The target was peptidyl-prolyl cis-trans isomerase C.

Target sequence: MARASARHILVKTREEAEKLKQRLEKGEDFAVLAKKYSLCPSKKQGGDLGEFGPGQMVKAFDDVVFKKALLTIHGPVKTRFGFHLIQTLYRS

Starting nanobody, numbered sequentially along the chain: QVQLVESGGGLVQAGGSLRLSCAASGRTSRIIAVGWFRQAPGKEREFVAAITWGLGNTYYADSVKGRFTISRDNAKNTVYLQMNSLKPEDTAVYYCAAAIYFVEDLDRPSDYQYWGQGTQVTVSS

Computed backbone of the complex, before any changes:
């Protein structure tokens, strides 16, 4: 069965997420921005979510991790938790 | 992994109040929501309340709205359930549970990956 590893930054608004996405695309460090701005406790580990399988996350999140390009910054993806910027690190 | 320990249960008269605590330890950086469930004898485990990280939203079962309040203290890795205006039908074992995946709903036991041992709440008439 497929497995993936990803990290993310969770913020309250789409506007915040878009601004952070632009900073990431200009080369700012993902882990540093996660530690500063993310609302998720994973911020302490640079946004790292560890490894998980298909279907464990809500569909919008799952589709990014299992279907879209690795290593690029995707989002904002809205969930009931807020807005996510997601980077899939590997898939097997 | 994640360990959850409930406390604060006990015997209380109808109309009284209790505050339950759910202390989280271990790899708590993965927790993105905590929920409270309860189970009376002979019944299925039912949703009571949940609180999320991120937006910080709270959710309540209809049967407890206006009487129970869920809150959290990030500094202590602790989630609370303040239960006011208690009724005999609130008598149950109360469980806290932690979710580590970003799921659509938080009102089902299957939405949570870690569970506490439970604490008994008994409301006498």
């Amino acid at each position: 069965m497929a497995r993936a590893s990803a990290r993310h930054i969770l913020v309250k608004t789409r506007e915040e997420a878009e601004k952070l996405k632009q900073r990431l695309e200009k080369g700012e460090d993902f882990a540093v921005l996660a530690k500063k701005y993310s609302l998720c406790p994973s911020k302490k580990q640079g946004g790292d979510l560890g490894e998980f399988g298909p279907g464990q996350m809500v569909k919008a999140f799952d589709d990014v991790v299992f279907k879209k390009a690795l290593l690029t910054i995707h989002g904002p993806v809205k969930t009931r938790f807020g807005f996510h910027l997601i980077q899939t690190l590997y898939r097997s | 992994q994640v360990q959850l320990v409930e406390s604060g249960g006990g015997l209380v008269q109808a109309g009284g109040s209790l505050r339950l605590s759910c202390a989280a330890s271990g790899r708590t950086s993965r927790i993105i929501a905590v929920g409270w469930f309860r189970q009376a004898p002979g019944k299925e485990r039912e949703f009571v309340a949940a609180i999320t990280w991120g937006l910080g939203n709270t959710y309540y079962a209809d049967s407890v709205k206006g009487r129970f309040t869920i809150s959290r203290d990030n500094a202590k890795n602790t989630v609370y359930l303040q239960m006011n205006s208690l009724k005999p039908e609130d008598t149950a074992v109360y469980y806290c549970a932690a979710a580590i995946y970003f799921v659509e709903d938080l009102d089902r036991p299957s939405d949570y990956q870690y569970w506490g041992q439970g604490t008994q709440v008994t409301v006498s008439s």

All structures and binding outcomes described here were computational predictions, and none was measured.

## Step 1: L55M

Binder Leu55, in CDR2, rested against target Lys12, Phe81 and Gly82 and formed a backbone hydrogen bond with Phe81. The binder with L55M was predicted to match the incumbent, still the starting design, and was set aside. Methionine kept everything but the Lys12 contact, which therefore seemed dispensable.

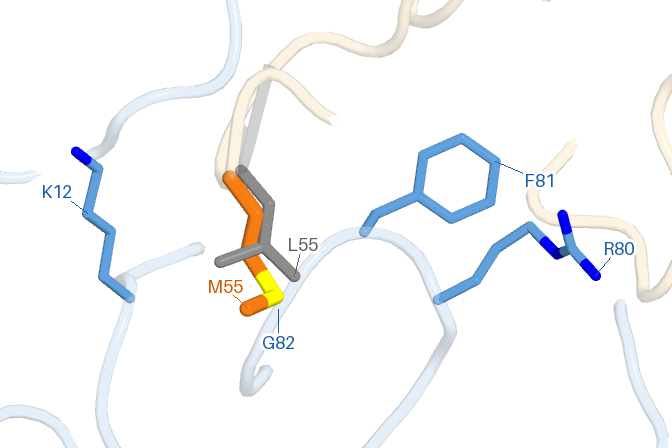
L55M beside target Lys12, Arg80, Phe81 and Gly82, with the old side chain gray, the new one orange and target residues blue. In every panel, a dashed line is a polar contact in that particular model; the text goes by what most predictions agree on, which may be fewer bonds.

## Step 2: Y59Q

Binder Tyr59, in CDR2, lay against target Arg80 and hydrogen-bonded to it. Y59Q was likely a wash and was not adopted. Glutamine preserved the hydrogen bond while neighbouring contacts shifted, suggesting that the aromatic ring was unnecessary.

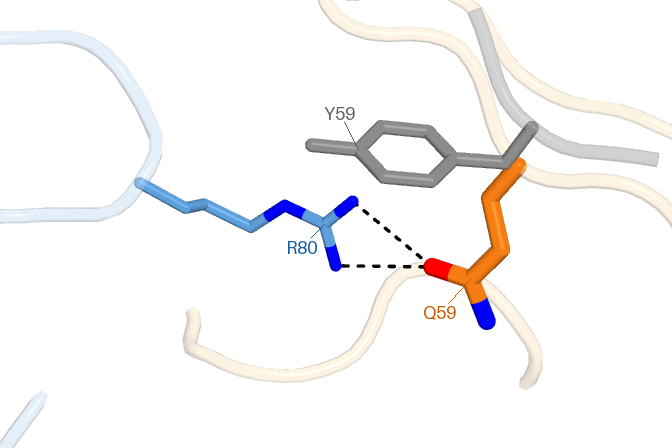
Y59Q beside target Arg80.

## Step 3: F102W

Binder Phe102, in CDR3, sat among target His8, Leu49, Met57, Phe61, Phe81 and His84, its backbone hydrogen-bonded to Val58. With F102W, the complex was expected to be far less stable. No reliable binding arrangement emerged, probably because the larger indole did not fit this mostly hydrophobic pocket.

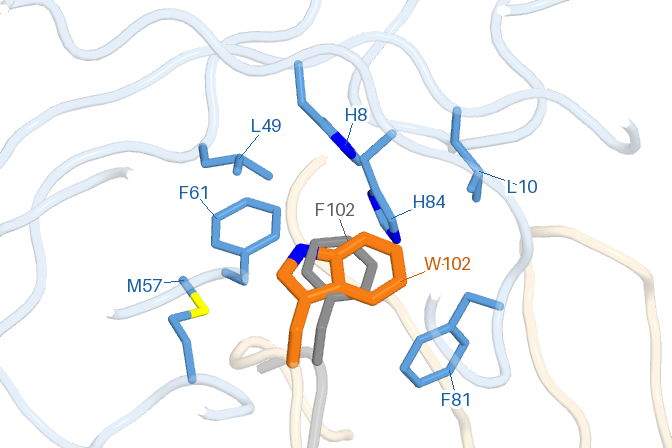
F102W among target His8, Leu10, Leu49, Met57, Phe61, Phe81 and His84.

## Step 4: G54Y

Binder Gly54, in CDR2, only grazed target Leu10, Lys12, Leu39 and Phe81. The G54Y variant was predicted to bind far more weakly than the incumbent. It could not be placed reliably on the target; the loop may have needed glycine's small size or backbone freedom.

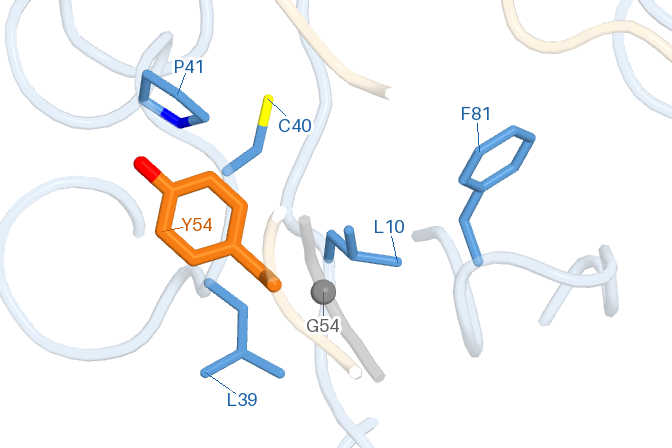
G54Y beside target Leu10, Leu39, Cys40, Pro41 and Phe81.

## Step 5: T52D

Binder Thr52, in CDR2, leaned on target Phe81. The binder with T52D was predicted to outbind the incumbent by a wide margin and replaced it. Aspartate touched the same ring, so the contacts did not explain the gain, although attraction to nearby target Arg80 was a plausible cause.

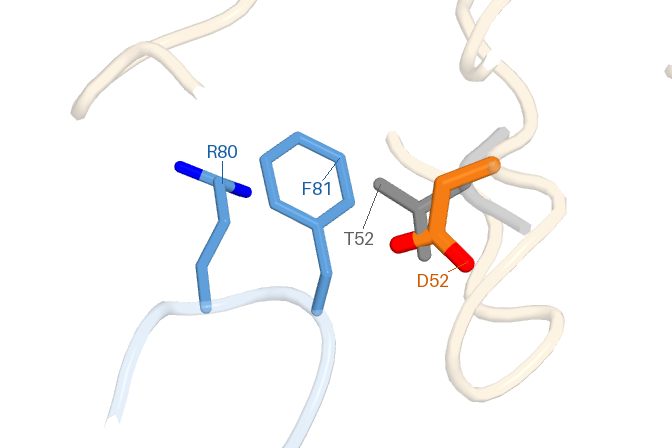
T52D beside target Arg80 and Phe81.

## Step 6: A99E/V103G

In the binder's CDR3, Ala99 had no persistent target contact, and Val103 brushed target Gln56, Val58, Arg80 and Phe81. A99E/V103G was likely a setback. Glu99 formed a salt bridge with Arg80 and touched Phe81, while the Gly103 backbone bonded to Arg80. However, binder Tyr59 lost Arg80, and the backbone bond to Val58 passed from binder Phe102 to Tyr101. This rearrangement may have outweighed the gains, but neither substitution could be blamed individually.

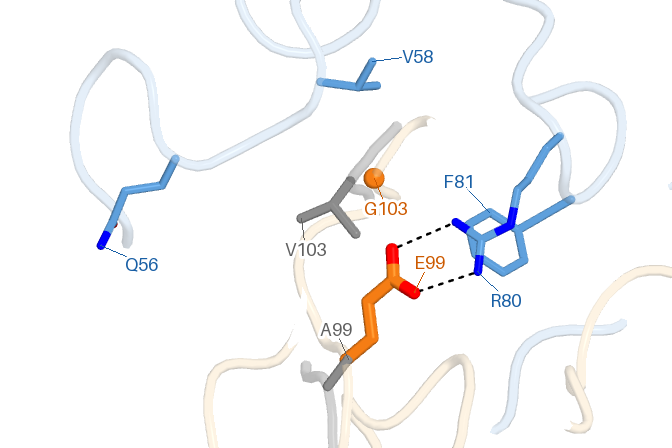
A99E/V103G beside target Gln56, Val58, Arg80 and Phe81.

## Step 7: I32P/V103G

Binder Ile32, in CDR1, lay against target Phe81, while Val103 made only glancing contacts. With I32P/V103G, the modelled complex was far less stable. Pro32 scarcely reached Phe81, and Gly103 remained peripheral. Binder Phe102 lost target Phe61, and Tyr59 its hydrogen bond to Arg80, suggesting that the pair loosened the fit.

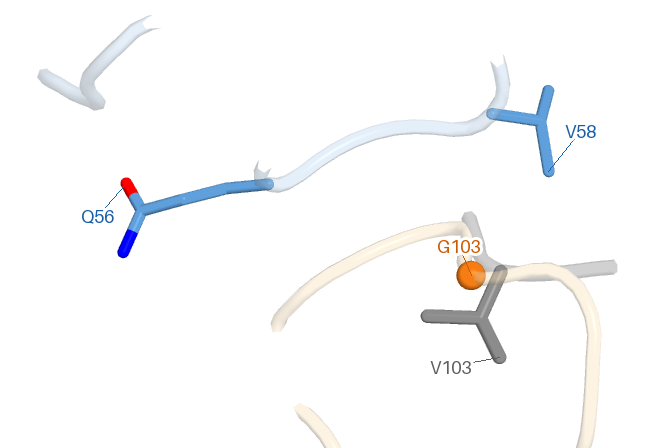
V103G beside target Gln56 and Val58.

## Step 8: L106Y

Binder Leu106, in CDR3, contacted target Arg80 and Phe81. The L106Y variant was expected to bind far more weakly. Tyrosine kept only Phe81, and binder Asp105 lost its salt bridge to Arg80. The ring was perhaps too bulky for this position.

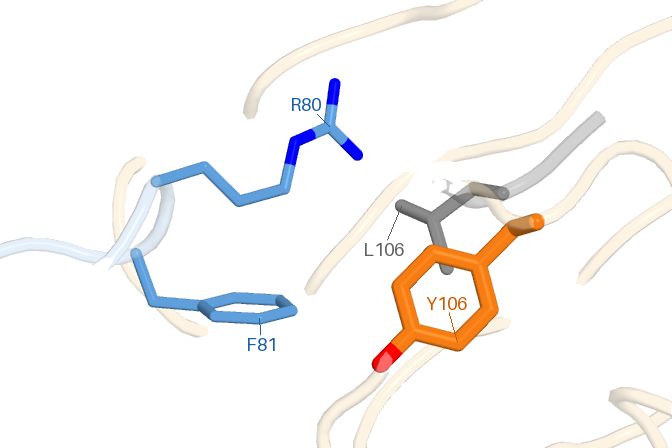
L106Y beside target Arg80 and Phe81.

## Step 9: R30I

Binder Arg30, in CDR1, lightly touched target Leu49 and Glu51. The binder with R30I was predicted to underperform the incumbent. Isoleucine made no lasting contact, so arginine's reach, or its charge near Glu51, may have been useful.

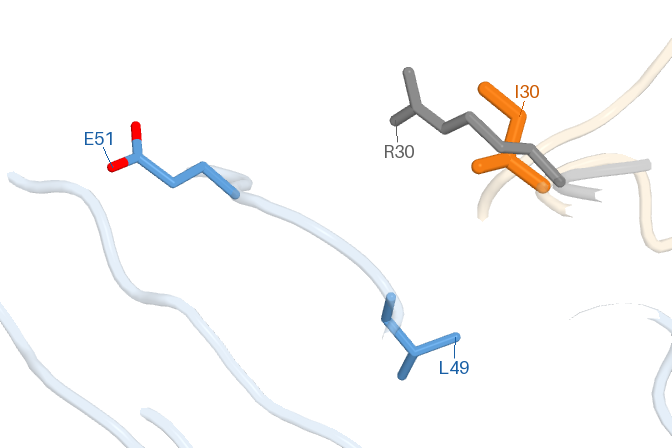
R30I beside target Leu49 and Glu51.

## Step 10: Y59N/L106V

Binder Tyr59 hydrogen-bonded to target Arg80 and lay against it, while Leu106 touched Arg80 and Phe81. Y59N/L106V was likely an improvement and became the incumbent, retaining T52D. Asn59 kept the hydrogen bond, and Val106 contacted Arg80 alone. Smaller residues may have eased crowding, though their contributions could not be separated. Binder Asp105 again lost its salt bridge, so that loss alone was unlikely to explain step 8.

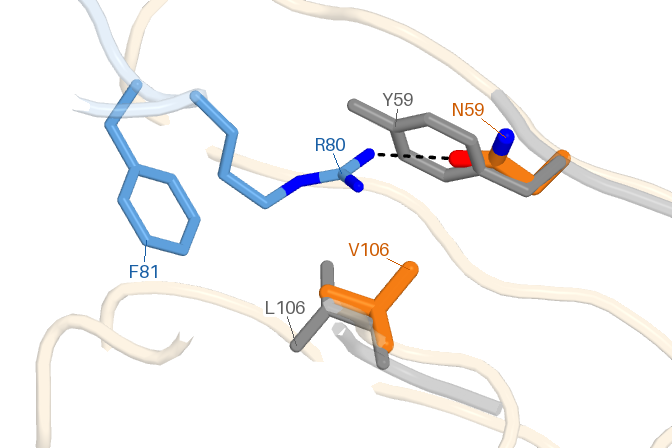
Y59N/L106V beside target Arg80 and Phe81.

## Step 11: I32P

Binder Ile32 now touched both Cys40 and Phe81 of the target. With I32P alone, the complex was predicted to be far less stable. Proline kept only Phe81; its short ring probably filled the space poorly and may have constrained CDR1.

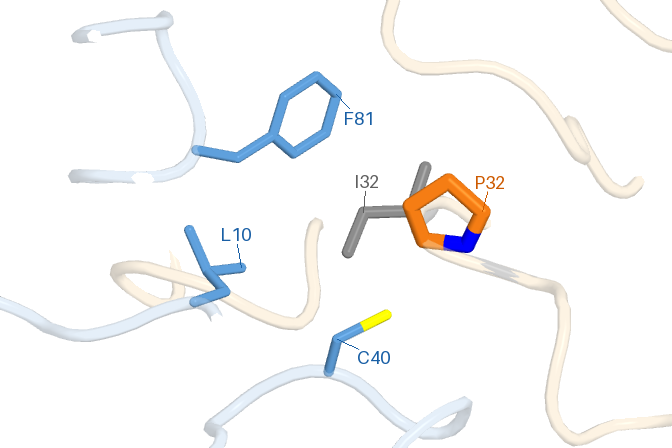
I32P beside target Leu10, Cys40 and Phe81.

## Step 12: V106Y

Binder Val106 rested on target Arg80. The V106Y variant showed far weaker predicted binding. Tyrosine contacted Phe81 instead, while binder Ile32 lost Cys40 and Phe81, and Arg30 lost a hydrogen bond to the target's Leu49 backbone. The added bulk seemed to disturb the interface as far away as CDR1.

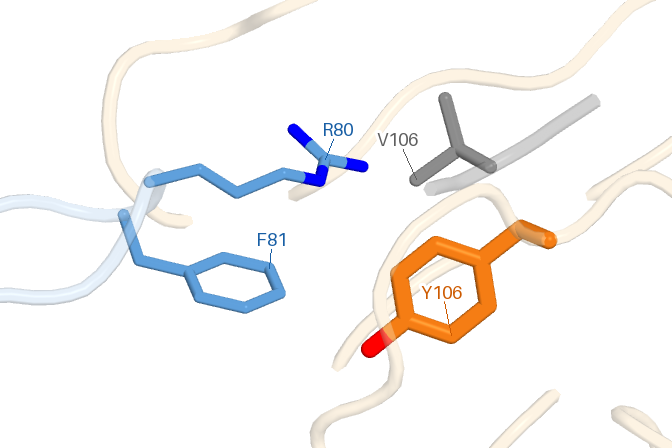
V106Y beside target Arg80 and Phe81.

## Step 13: D105G

Binder Asp105, in CDR3, by now only skimmed target Arg80. The binder with D105G was predicted to outbind the incumbent and succeeded it. The backbones of Gly105 and Val103 both hydrogen-bonded to Arg80, while binder Asn59 lost its bond. Glycine's flexibility presumably let the loop turn its carbonyl oxygens toward the arginine.

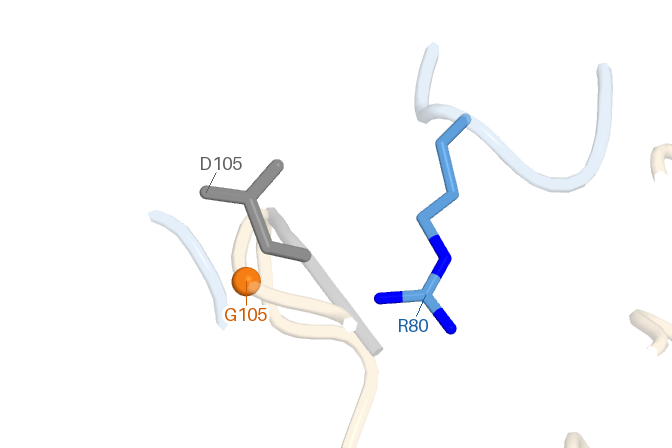
D105G beside target Arg80.

## Step 14: I32P

In the new incumbent, binder Ile32 still contacted target Cys40 and Phe81. I32P was likely a large setback. Proline again lost Cys40, and although binder Asn59 regained its bond to Arg80, those from Val103 and Gly105 disappeared. A poor fit in CDR1 thus appeared to carry over into CDR3.

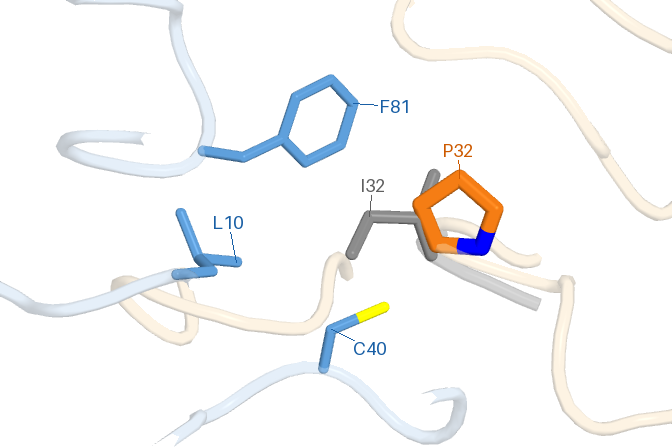
I32P beside target Leu10, Cys40 and Phe81.

## Step 15: I32P/A99E

Binder Ile32 touched target Cys40 and Phe81, whereas Ala99 had no regular partner. With I32P/A99E, the complex was expected to be less stable. Pro32 kept Phe81, and Glu99 only brushed Arg80 and Phe81. Binder Ala33 reached Phe81, Phe102 reached Cys40, and the Val58 backbone bond again moved to Tyr101. The penalty was smaller than for I32P alone, so Glu99 may have partly compensated by reseating the loops.

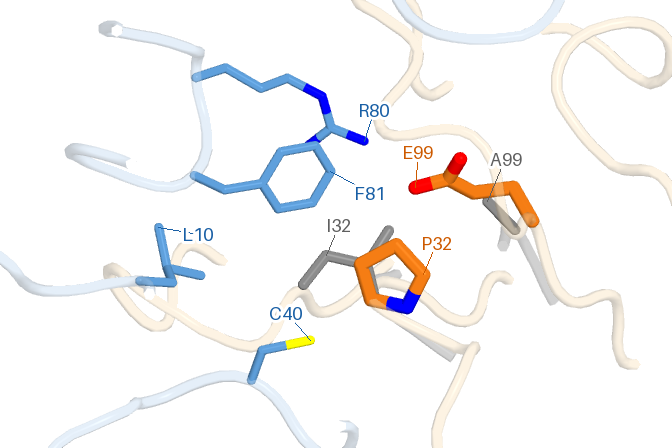
I32P/A99E beside target Leu10, Cys40, Arg80 and Phe81.

## Step 16: V103G/V106Y

Binder Val103 bonded to target Arg80 through its backbone, and Val106 lay against the same arginine. The V103G/V106Y variant was predicted to bind far more weakly. Gly103 lost the bond, and although Tyr106 touched both Arg80 and Phe81, binder Arg30, Ile32 and Leu55 each lost an interaction. Tyrosine's bulk was again a plausible cause, but the role of V103G remained unresolved.

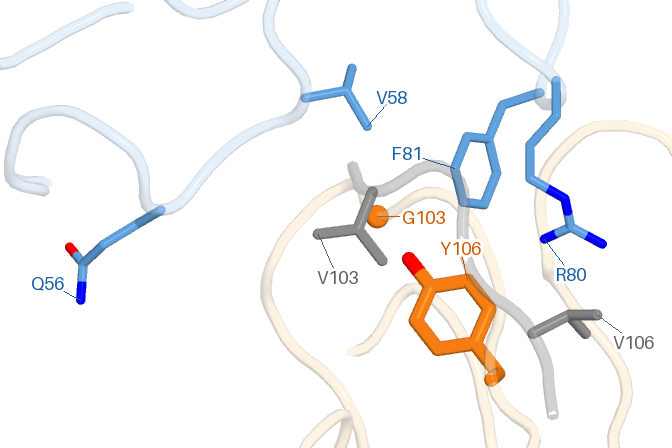
V103G/V106Y beside target Gln56, Val58, Arg80 and Phe81.

## The resulting design and the target's preferences

The best design came from step 13 and carried T52D, Y59N, D105G and L106V. It had a confidently modelled interface and was predicted to bind far better than the starting nanobody.

Final sequence: QVQLVESGGGLVQAGGSLRLSCAASGRTSRIIAVGWFRQAPGKEREFVAAIDWGLGNTNYADSVKGRFTISRDNAKNTVYLQMNSLKPEDTAVYYCAAAIYFVEGVDRPSDYQYWGQGTQVTVSS

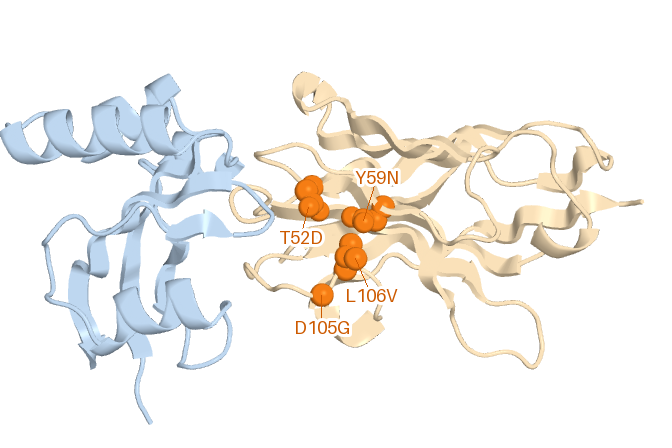
The final complex, with the target pale blue, the binder pale orange and side chains differing from the start as orange spheres.

The predictions favored phenylalanine at binder position 102 to fill the target's hydrophobic pocket, flanked by Tyr101 against Gln56 and Met57. Around target Phe81, they favored isoleucine at 32, which also reached Cys40, glycine at 54, and leucine or methionine at 55. At the edge, the long, basic Arg30 engaged target Leu49, while the untested Ser29 and Trp53 met target Ser42, Gln45 and Pro41.

Target Arg80 appeared best served by compact neighbours: aspartate at 52, which formed a salt bridge with it in the final model; glycine at 105, allowing backbone hydrogen bonds; and asparagine at 59 paired with valine at 106. The predictions argued against proline at 32, isoleucine at 30, and larger aromatic side chains at 54, 102 or 106. Glycine at 103, tested only in combination, never appeared in a variant with better predicted binding.